# Redesigning a minibinder for a Micromonospora phosphohydrolase

Our target was a metal-dependent phosphohydrolase from Micromonospora, possibly one domain of it.

Target sequence: MTIGQHVPAPSQDVIVAALLHDAPEFAPAEPDVYQALTAAYGIEVARIIAVLQAEHRSLDEPDPPIHVDDQPVLLASTADKIVALTSLLRRAQSTGNASDFFDRRPVLRGLLPYFRAFQRAAHPRVPASMSAHLDAALTPLERATACAQGAGAR

The site was mostly helical, combining nonpolar side chains with charged ones. We approached it with a two-helix, 66-residue minibinder.

Starting binder: MSEEEEIEKAIKLRKELFKERYKRIKKELEEEGKELFEDELEDAEAKKADNKYYSELIYVLFYNNQ

Backbone model:
């Protein structure tokens, strides 16, 4: 049985691009990092990284775009968000007071609605287990920040 | 085999990039007079110490797509 929105297993290119998506930001001394990435890993890896970097730069804007029609980017970005948010939750919980953790980090707290919007947009386009994993990472972070604003349940 | 070598190469490069990012943030704080909020430096140190990112990333991509 073939599902109409079959999501193939991740290619090597998706894995490598996700691992290296920060390279343009972290290696600014390289005279054309995208040319170096293309030479080392191929054009598709470099392309995925470029789109992921544009996605990261857009987070300063009020409605960052979500690239729902670019499947390699969507998979890499979803996986990166799952791992990053899981790590963030561990850090917040390790302080013994996750609400206070986010009170000290208002820029990060302000990004949670974007991450939820991303999860909703990705939901019909990534494997169900991956979407569920992102939802599970987000829910406790959202709960911790809702209490931090002092409004209580609404 | 060639696939494993490329992933391993990418993991090594990522580790080096995180070391360089930490050095740059620390230099910006100490030498260029940039104000870093305490949480930004703490976040950079946490990411440098988190060696589990790539194994978790590979796990999510391989096993959540099954």
């Amino acid at each position: 049985m073939t599902i109409g929105q079959h999501v193939p297993a991740p290619s090597q290119d998706v894995i490598v691009a996700a691992l290296l998506h920060d390279a343009p930001e972290f290696a600014p001394a390289e005279p054309d990092v995208y040319q170096a990435l293309t030479a080392a890993y191929g054009i598709e890896v470099a392309r995925i990284i470029a789109v992921l970097q544009a996605e990261h730069r857009s987070l300063d804007e009020p409605d960052p775009p979500i690239h729902v029609d670019d499947q390699p980017v969507l998979l890499a970005s979803t996986a990166d968000k799952i791992v990053a948010l899981t790590s963030l939750l561990r850090r917040a919980q390790s302080t013994g007071n996750a609400s206070d953790f986010f009170d000290r980090r208002p820029v990060l707290r302000g990004l949670l609605p974007y991450f939820r919007a991303f999860q909703r947009a990705a939901h019909p386009r990534v494997p169900a287990s991956m979407s569920a994993h992102l939802d599970a990472a987000l829910t406790p972070l959202e709960r911790a920040t809702a209490c931090a604003q002092g409004a209580g349940a609404r | 085999m060639s696939e494993e070598e490329e992933i391993e190469k990418a993991i090594k490069l990522r580790k080096e990039l995180f070391k360089e990012r930490y050095k740059r943030i620390k230099k910006e704080l100490e030498e260029e007079g940039k104000e870093l909020f305490e949480d930004e430096l703490e976040d950079a140190e946490a990411k440098k110490a988190d060696n589990k990112y790539y194994s978790e990333l590979i796990y999510v991509l391989f096993y959540n797509n099954q």

Every structure and binding change here is a computational prediction, not an observation. A script chose the swaps, always in the binder, and each variant was built on and compared with the current lead, our best design so far.

## E3D, A10Q and D50G

We began with binder E3 against target Q12, A10 against target V16, L19 and L20, and D50 without a steady partner. The outcome was a predicted loss of binding. No reliable pose emerged; glutamine may have crowded that nonpolar patch, or glycine loosened the second helix.

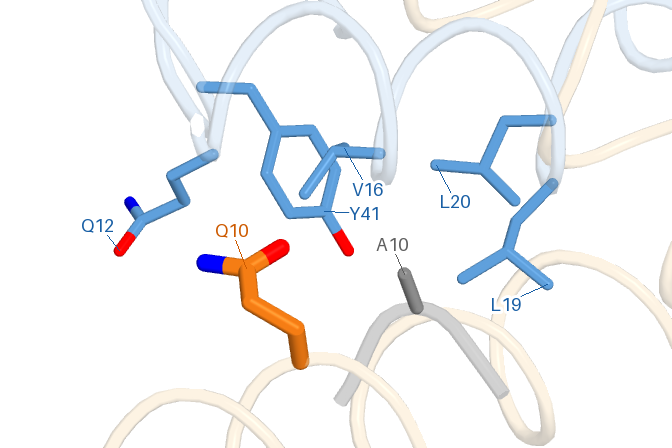
A10Q laid onto the earlier pose near target V16, L19 and L20, with the old side chain gray, the new orange and target residues blue. These views use one predicted model apiece and draw its polar contacts as dashes; only those that persist from model to model count as bonds in the text.

## L17T and R21I

Binder L17 rested on target A23 and F26, and R21 also touched F26. This variant probably bound less strongly, by prediction. Its placement was uncertain, perhaps because threonine covered less of that nonpolar surface.

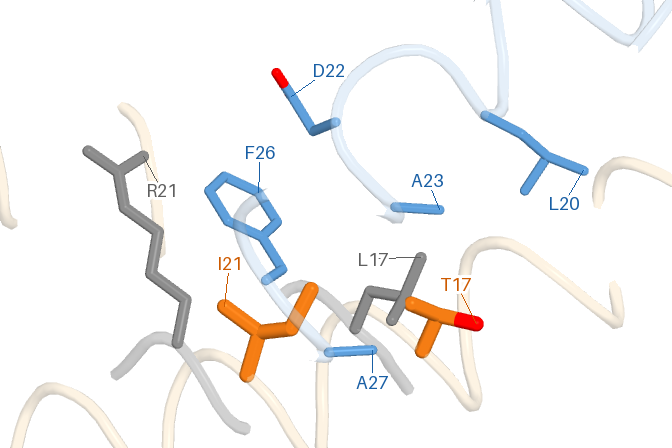
L17T and R21I laid onto the earlier pose near target A23 and F26.

## L17R and E56W

Here L17 changed again, along with E56, which grazed target V83. For the complex, this was a predicted affinity-reducing change. Again the pose was unresolved, and both leucine replacements had been more polar, though neither came alone.

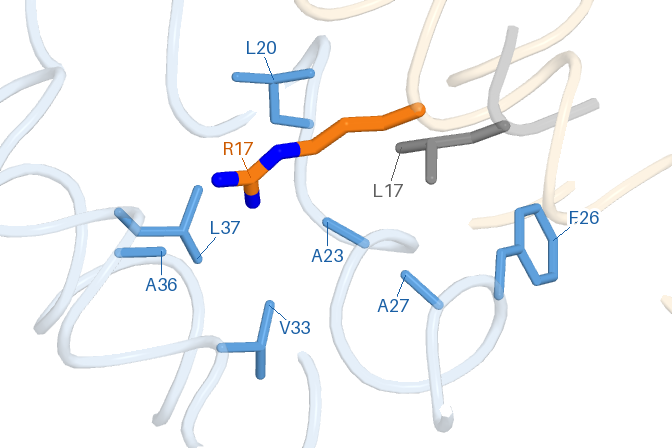
L17R laid onto the earlier pose near target A23 and F26.

## I7L, A10V and R24H

Binder I7 touched target I15, A10 sat in its nonpolar patch, and R24 brushed target E25 and F26. The outcome was no real change in predicted binding. L7 added target Q12 and V10 added target Y41, while H24 had no steady partner. Packing lost elsewhere may have offset those additions.

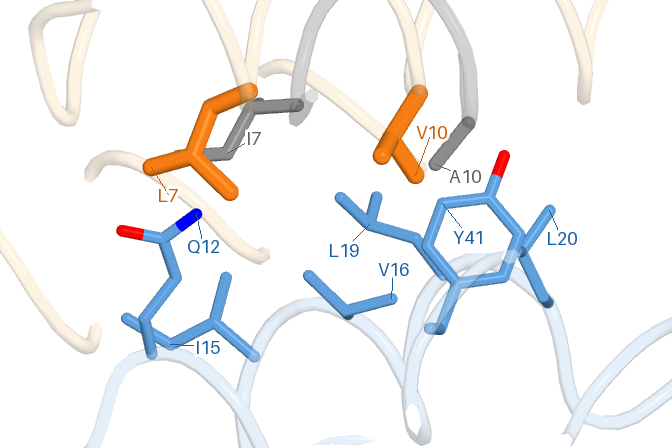
A10V and I7L near target Q12, I15, V16 and Y41.

## R14Y and R21D

Binder R14 packed against target L19 and hydrogen-bonded to its backbone, while R21 touched target F26. The variant was predicted to bind less strongly. No convincing pose remained; tyrosine may have been unable to reproduce arginine's backbone bond.

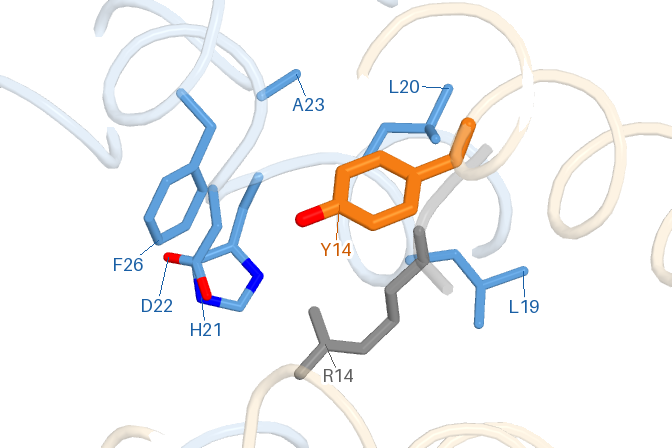
R14Y near target L19, D22 and F26.

## K52Q and E56Q

Binder K52 had no steady partner, and E56 only skimmed target V83. The pair was affinity-neutral in the model. Q56 packed on V83 and Q52 stayed free, suggesting that neither charge mattered much.

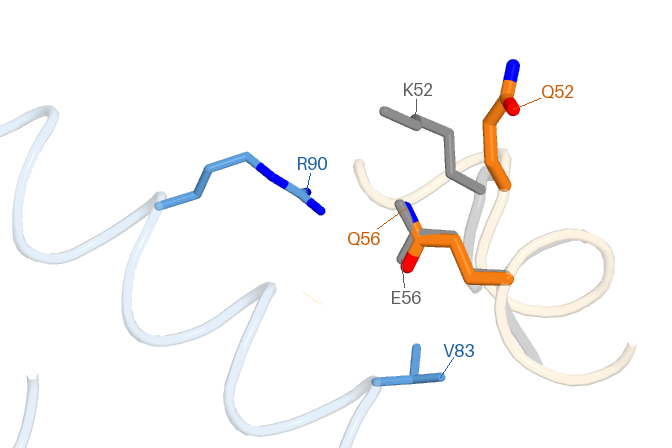
E56Q and K52Q near target V83 and R90.

## E3T, R21N and Q66S

Binder E3 touched target Q12, R21 touched target F26, and Q66 grazed target A9. The outcome was a large predicted gain, and this became the current lead. T3 added a hydrogen bond to Q12, N21 kept F26, and S66 had no steady contact. Binder K9 and A10 gained hydrogen bonds to target A40 and Y41, respectively. Despite some packing lost elsewhere, the first helix may have seated better.

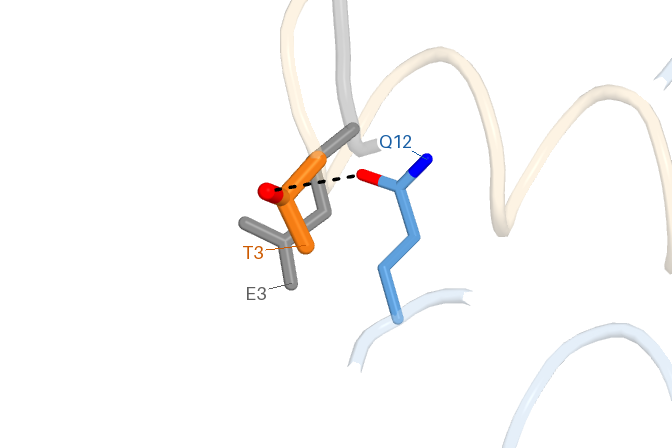
E3T beside target Q12.

## L17A, E42L and L61Y

In the current lead, L17 covered target A23 and F26, E42 formed salt bridges with target R104 and R105, and L61 touched target A79 and I82. This variant was expected to bind far less strongly. It had no dependable pose, plausibly because it disturbed three anchoring regions at once.

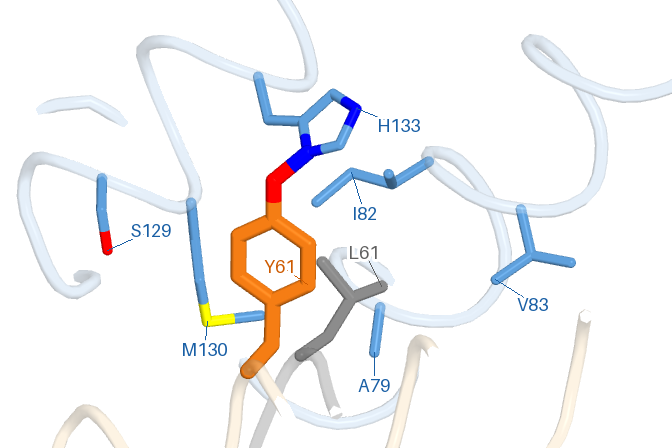
L61Y near target A79, I82 and H133.

## R24K and D50P

Binder R24 now packed on target P28, and D50 hydrogen-bonded to target S87. The model found these swaps strongly affinity-reducing. The pose was unresolved. Proline, which cannot donate a backbone hydrogen bond, may have disrupted the second helix.

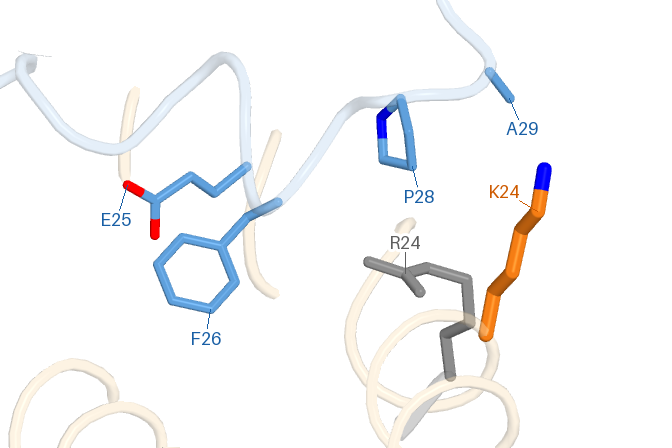
R24K near target E25, F26 and P28.

## K47E and Y53R

Neither binder residue had a steady target contact in the current lead. The outcome was a predicted gain, and both swaps were carried forward. E47 stayed free, while R53 lay near the like-charged target R90, so the contacts did not explain the improvement.

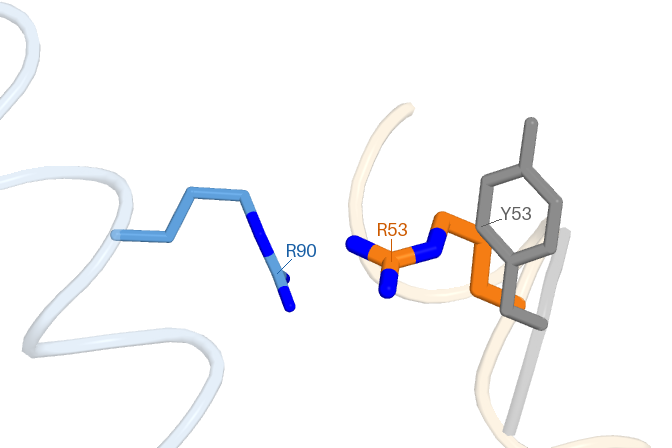
Y53R near target R90.

## A10N and D43E

Binder A10 packed on target V16, L19, L20 and Y41, its backbone hydrogen-bonding to Y41. D43 formed a salt bridge with target R105. The variant was predicted to bind far less strongly. No reliable pose emerged; as with glutamine, a polar amide may have suited position 10 poorly.

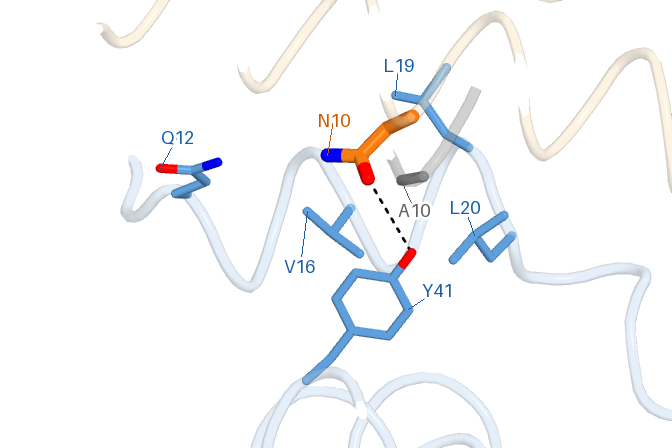
A10N near target V16, L19, L20 and Y41.

## K9Y and S66Q

Binder K9 lay against target Y41, and S66 brushed target S129. This was a large affinity-reducing change in the model. Y9 kept Y41 and Q66 was free, but binder A10 lost Y41 packing and R24 lost target P28. The bulky ring may have shifted the first helix.

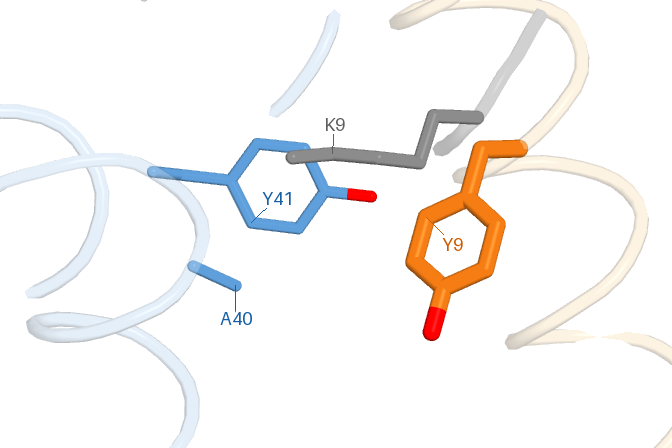
K9Y near target A40 and Y41.

## D50E and L61W

Binder D50 grazed target S87 and R91, while L61 packed on target A79, I82 and H133. The outcome was a predicted loss of binding. E50 gained a hydrogen bond to S87 and a salt bridge with target R90, but W61 lost A79. Perhaps tryptophan fitted too poorly for those additions to compensate.

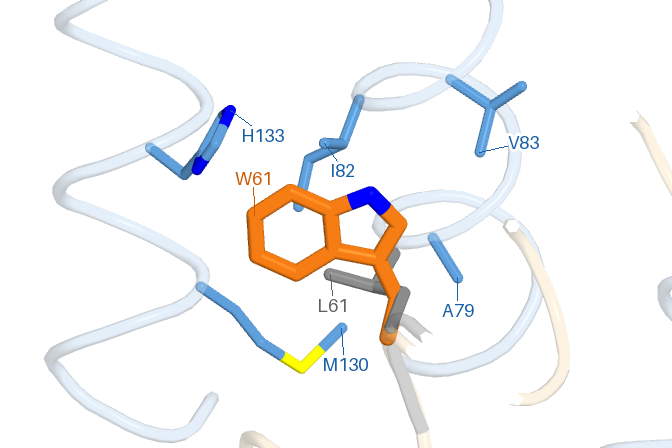
L61W near target A79, I82 and H133.

## E6Q, I58F and S66L

Binder E6 hydrogen-bonded to target Q12, I58 packed on target A18, L19, A79 and V83, and S66 skimmed target S129. The variant was expected to bind far less strongly. Q6 kept only packing, F58 lost V83, and L66 made glancing contacts. Binder A10 also lost its bond to target Y41, although D39 gained a salt bridge. The rigid ring may have fitted worse than isoleucine.

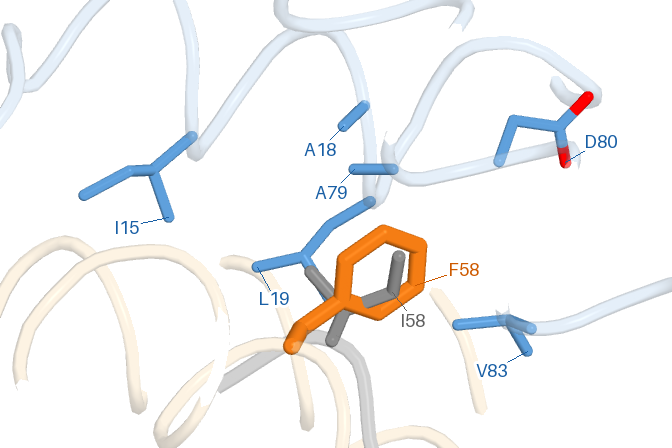
I58F near target A18, L19, A79 and V83.

## T3S and N21R

Binder T3 hydrogen-bonded to target Q12, and N21 touched target F26. The pair was predicted to be affinity-neutral. S3 kept only packing, R21 still touched F26, and binder R24 gained a bond to F26's backbone, possibly an even trade. Asparagine 21 thus seemed dispensable.

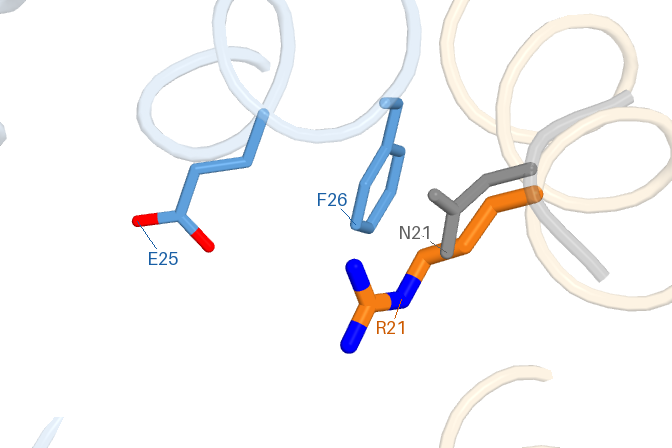
N21R near target E25 and F26.

## L61K and N65Q

Binder L61 touched target A79, I82 and H133, and N65 touched target M130. The outcome was a loss of predicted binding. K61 hydrogen-bonded to H133 and Q65 to target S129, but the A79 contact disappeared, as with tryptophan. New polar bonds apparently could not replace leucine's fit.

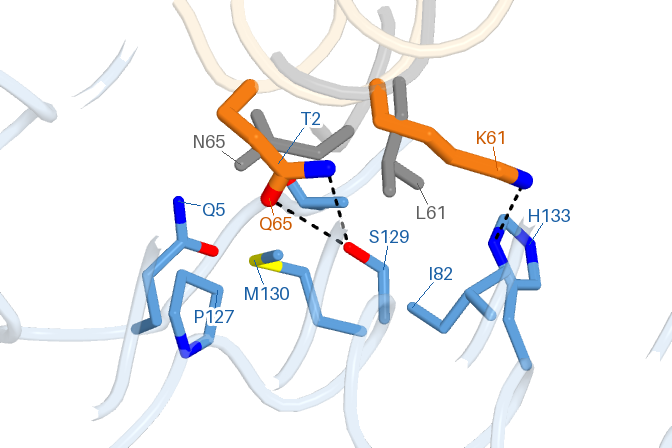
L61K and N65Q near target I82, S129, M130 and H133.

## E6R and A10I

Binder E6 packed on and hydrogen-bonded to target Q12, while A10 occupied its nonpolar patch. This variant was predicted to bind far less strongly. R6 kept only the hydrogen bond; I10 kept the packing but lost the backbone bond to target Y41. Valine had been tolerated earlier, so isoleucine may have exceeded the available space, though arginine could share responsibility.

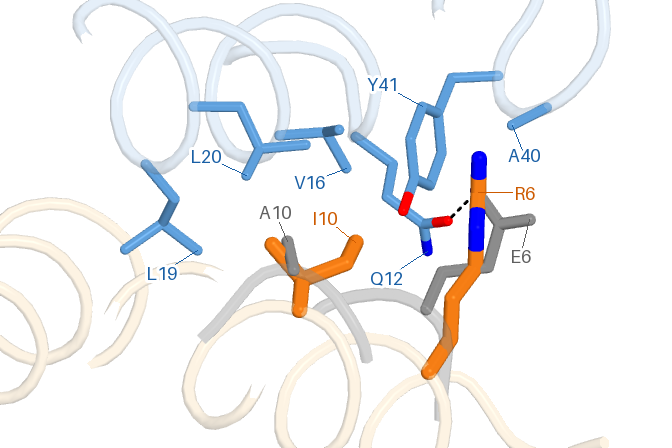
A10I and E6R near target Q12, V16, L20 and Y41.

## E6A, L13R and R24P

Binder E6 engaged target Q12, L13 touched target L20, and R24 touched target P28. Together the swaps were affinity-reducing in the model. A6 and R13 kept their packing, but P24 lost its partner, and hydrogen bonds to Q12 and target Y41 vanished. Binder Y54 gained target H21, seemingly too little to compensate.

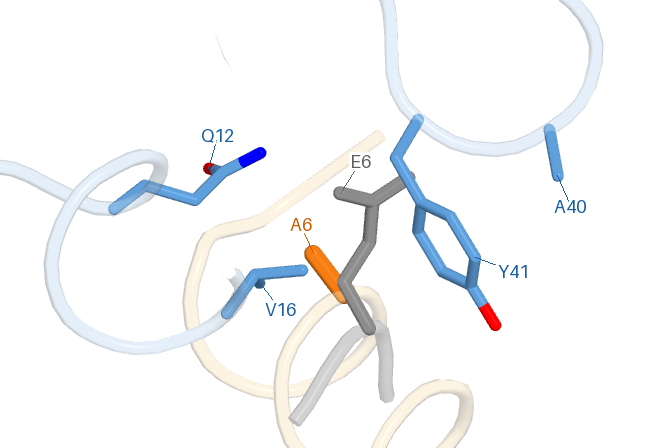
E6A near target Q12, V16 and Y41.

## E6I and D39V

Binder E6 still hydrogen-bonded to target Q12, and D39 had no steady partner. The outcome was a predicted gain, giving a new lead. I6 gave up that bond but packed on Q12 and target Y41, while V39 packed on target R104 and R105. Added nonpolar contact at either position may have outweighed the lost bond and A10's lost contact with target L19.

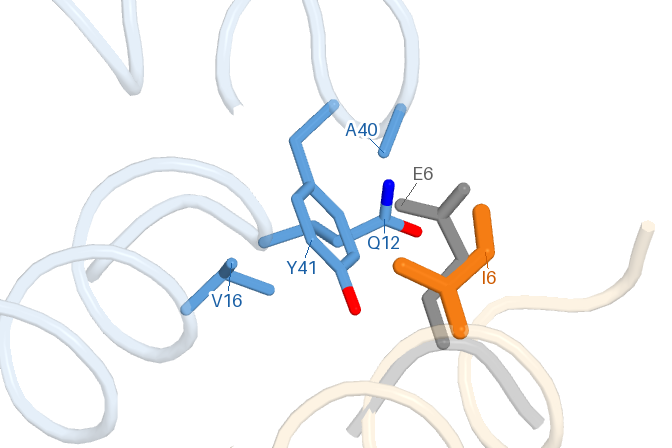
E6I near target Q12 and Y41.

## The resulting design

That variant was our overall best, carrying E3T, E6I, R21N, D39V, K47E, Y53R and Q66S. It had a confidently modelled interface and far better predicted binding than the start.

Final binder: MSTEEIIEKAIKLRKELFKENYKRIKKELEEEGKELFEVELEDAEAEKADNKRYSELIYVLFYNNS

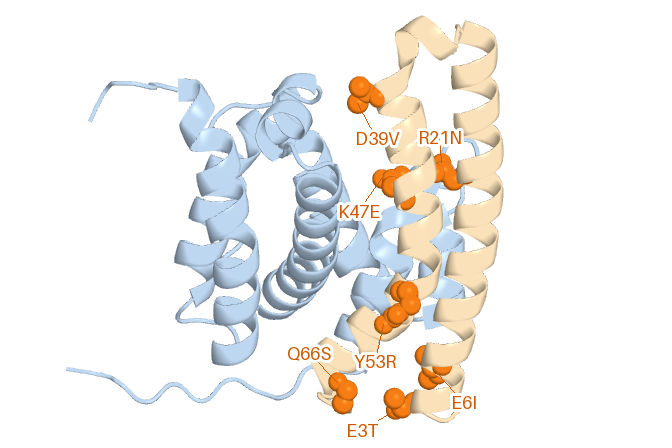
The whole complex, with the target pale blue, the binder pale orange and side chains changed from the start as orange spheres.

## What this target wants

Because swaps came in groups, these preferences remain inferences. On the binder's first helix, the predictions favored a small nonpolar residue at 10 against target V16, L20 and Y41, isoleucine at 6 beside Y41, leucine at 17 over target A23 and F26, and arginine at 14 reaching target L19's backbone and D22.

On the second helix, they favored aliphatic I58 and L61 against the target surface around A79, with acidic E42 and D43 facing target R91, R104 and R105, and V39 packing alongside. Binder positions 52 and 56 tolerated glutamine.

The predictions argued against polar residues at 10 or 17, aromatic rings at 9, 14, 58 or 61, lysine at 61, and proline within the helices. Extra hydrogen bonds or salt bridges did not rescue variants that gave up well-fitted nonpolar packing.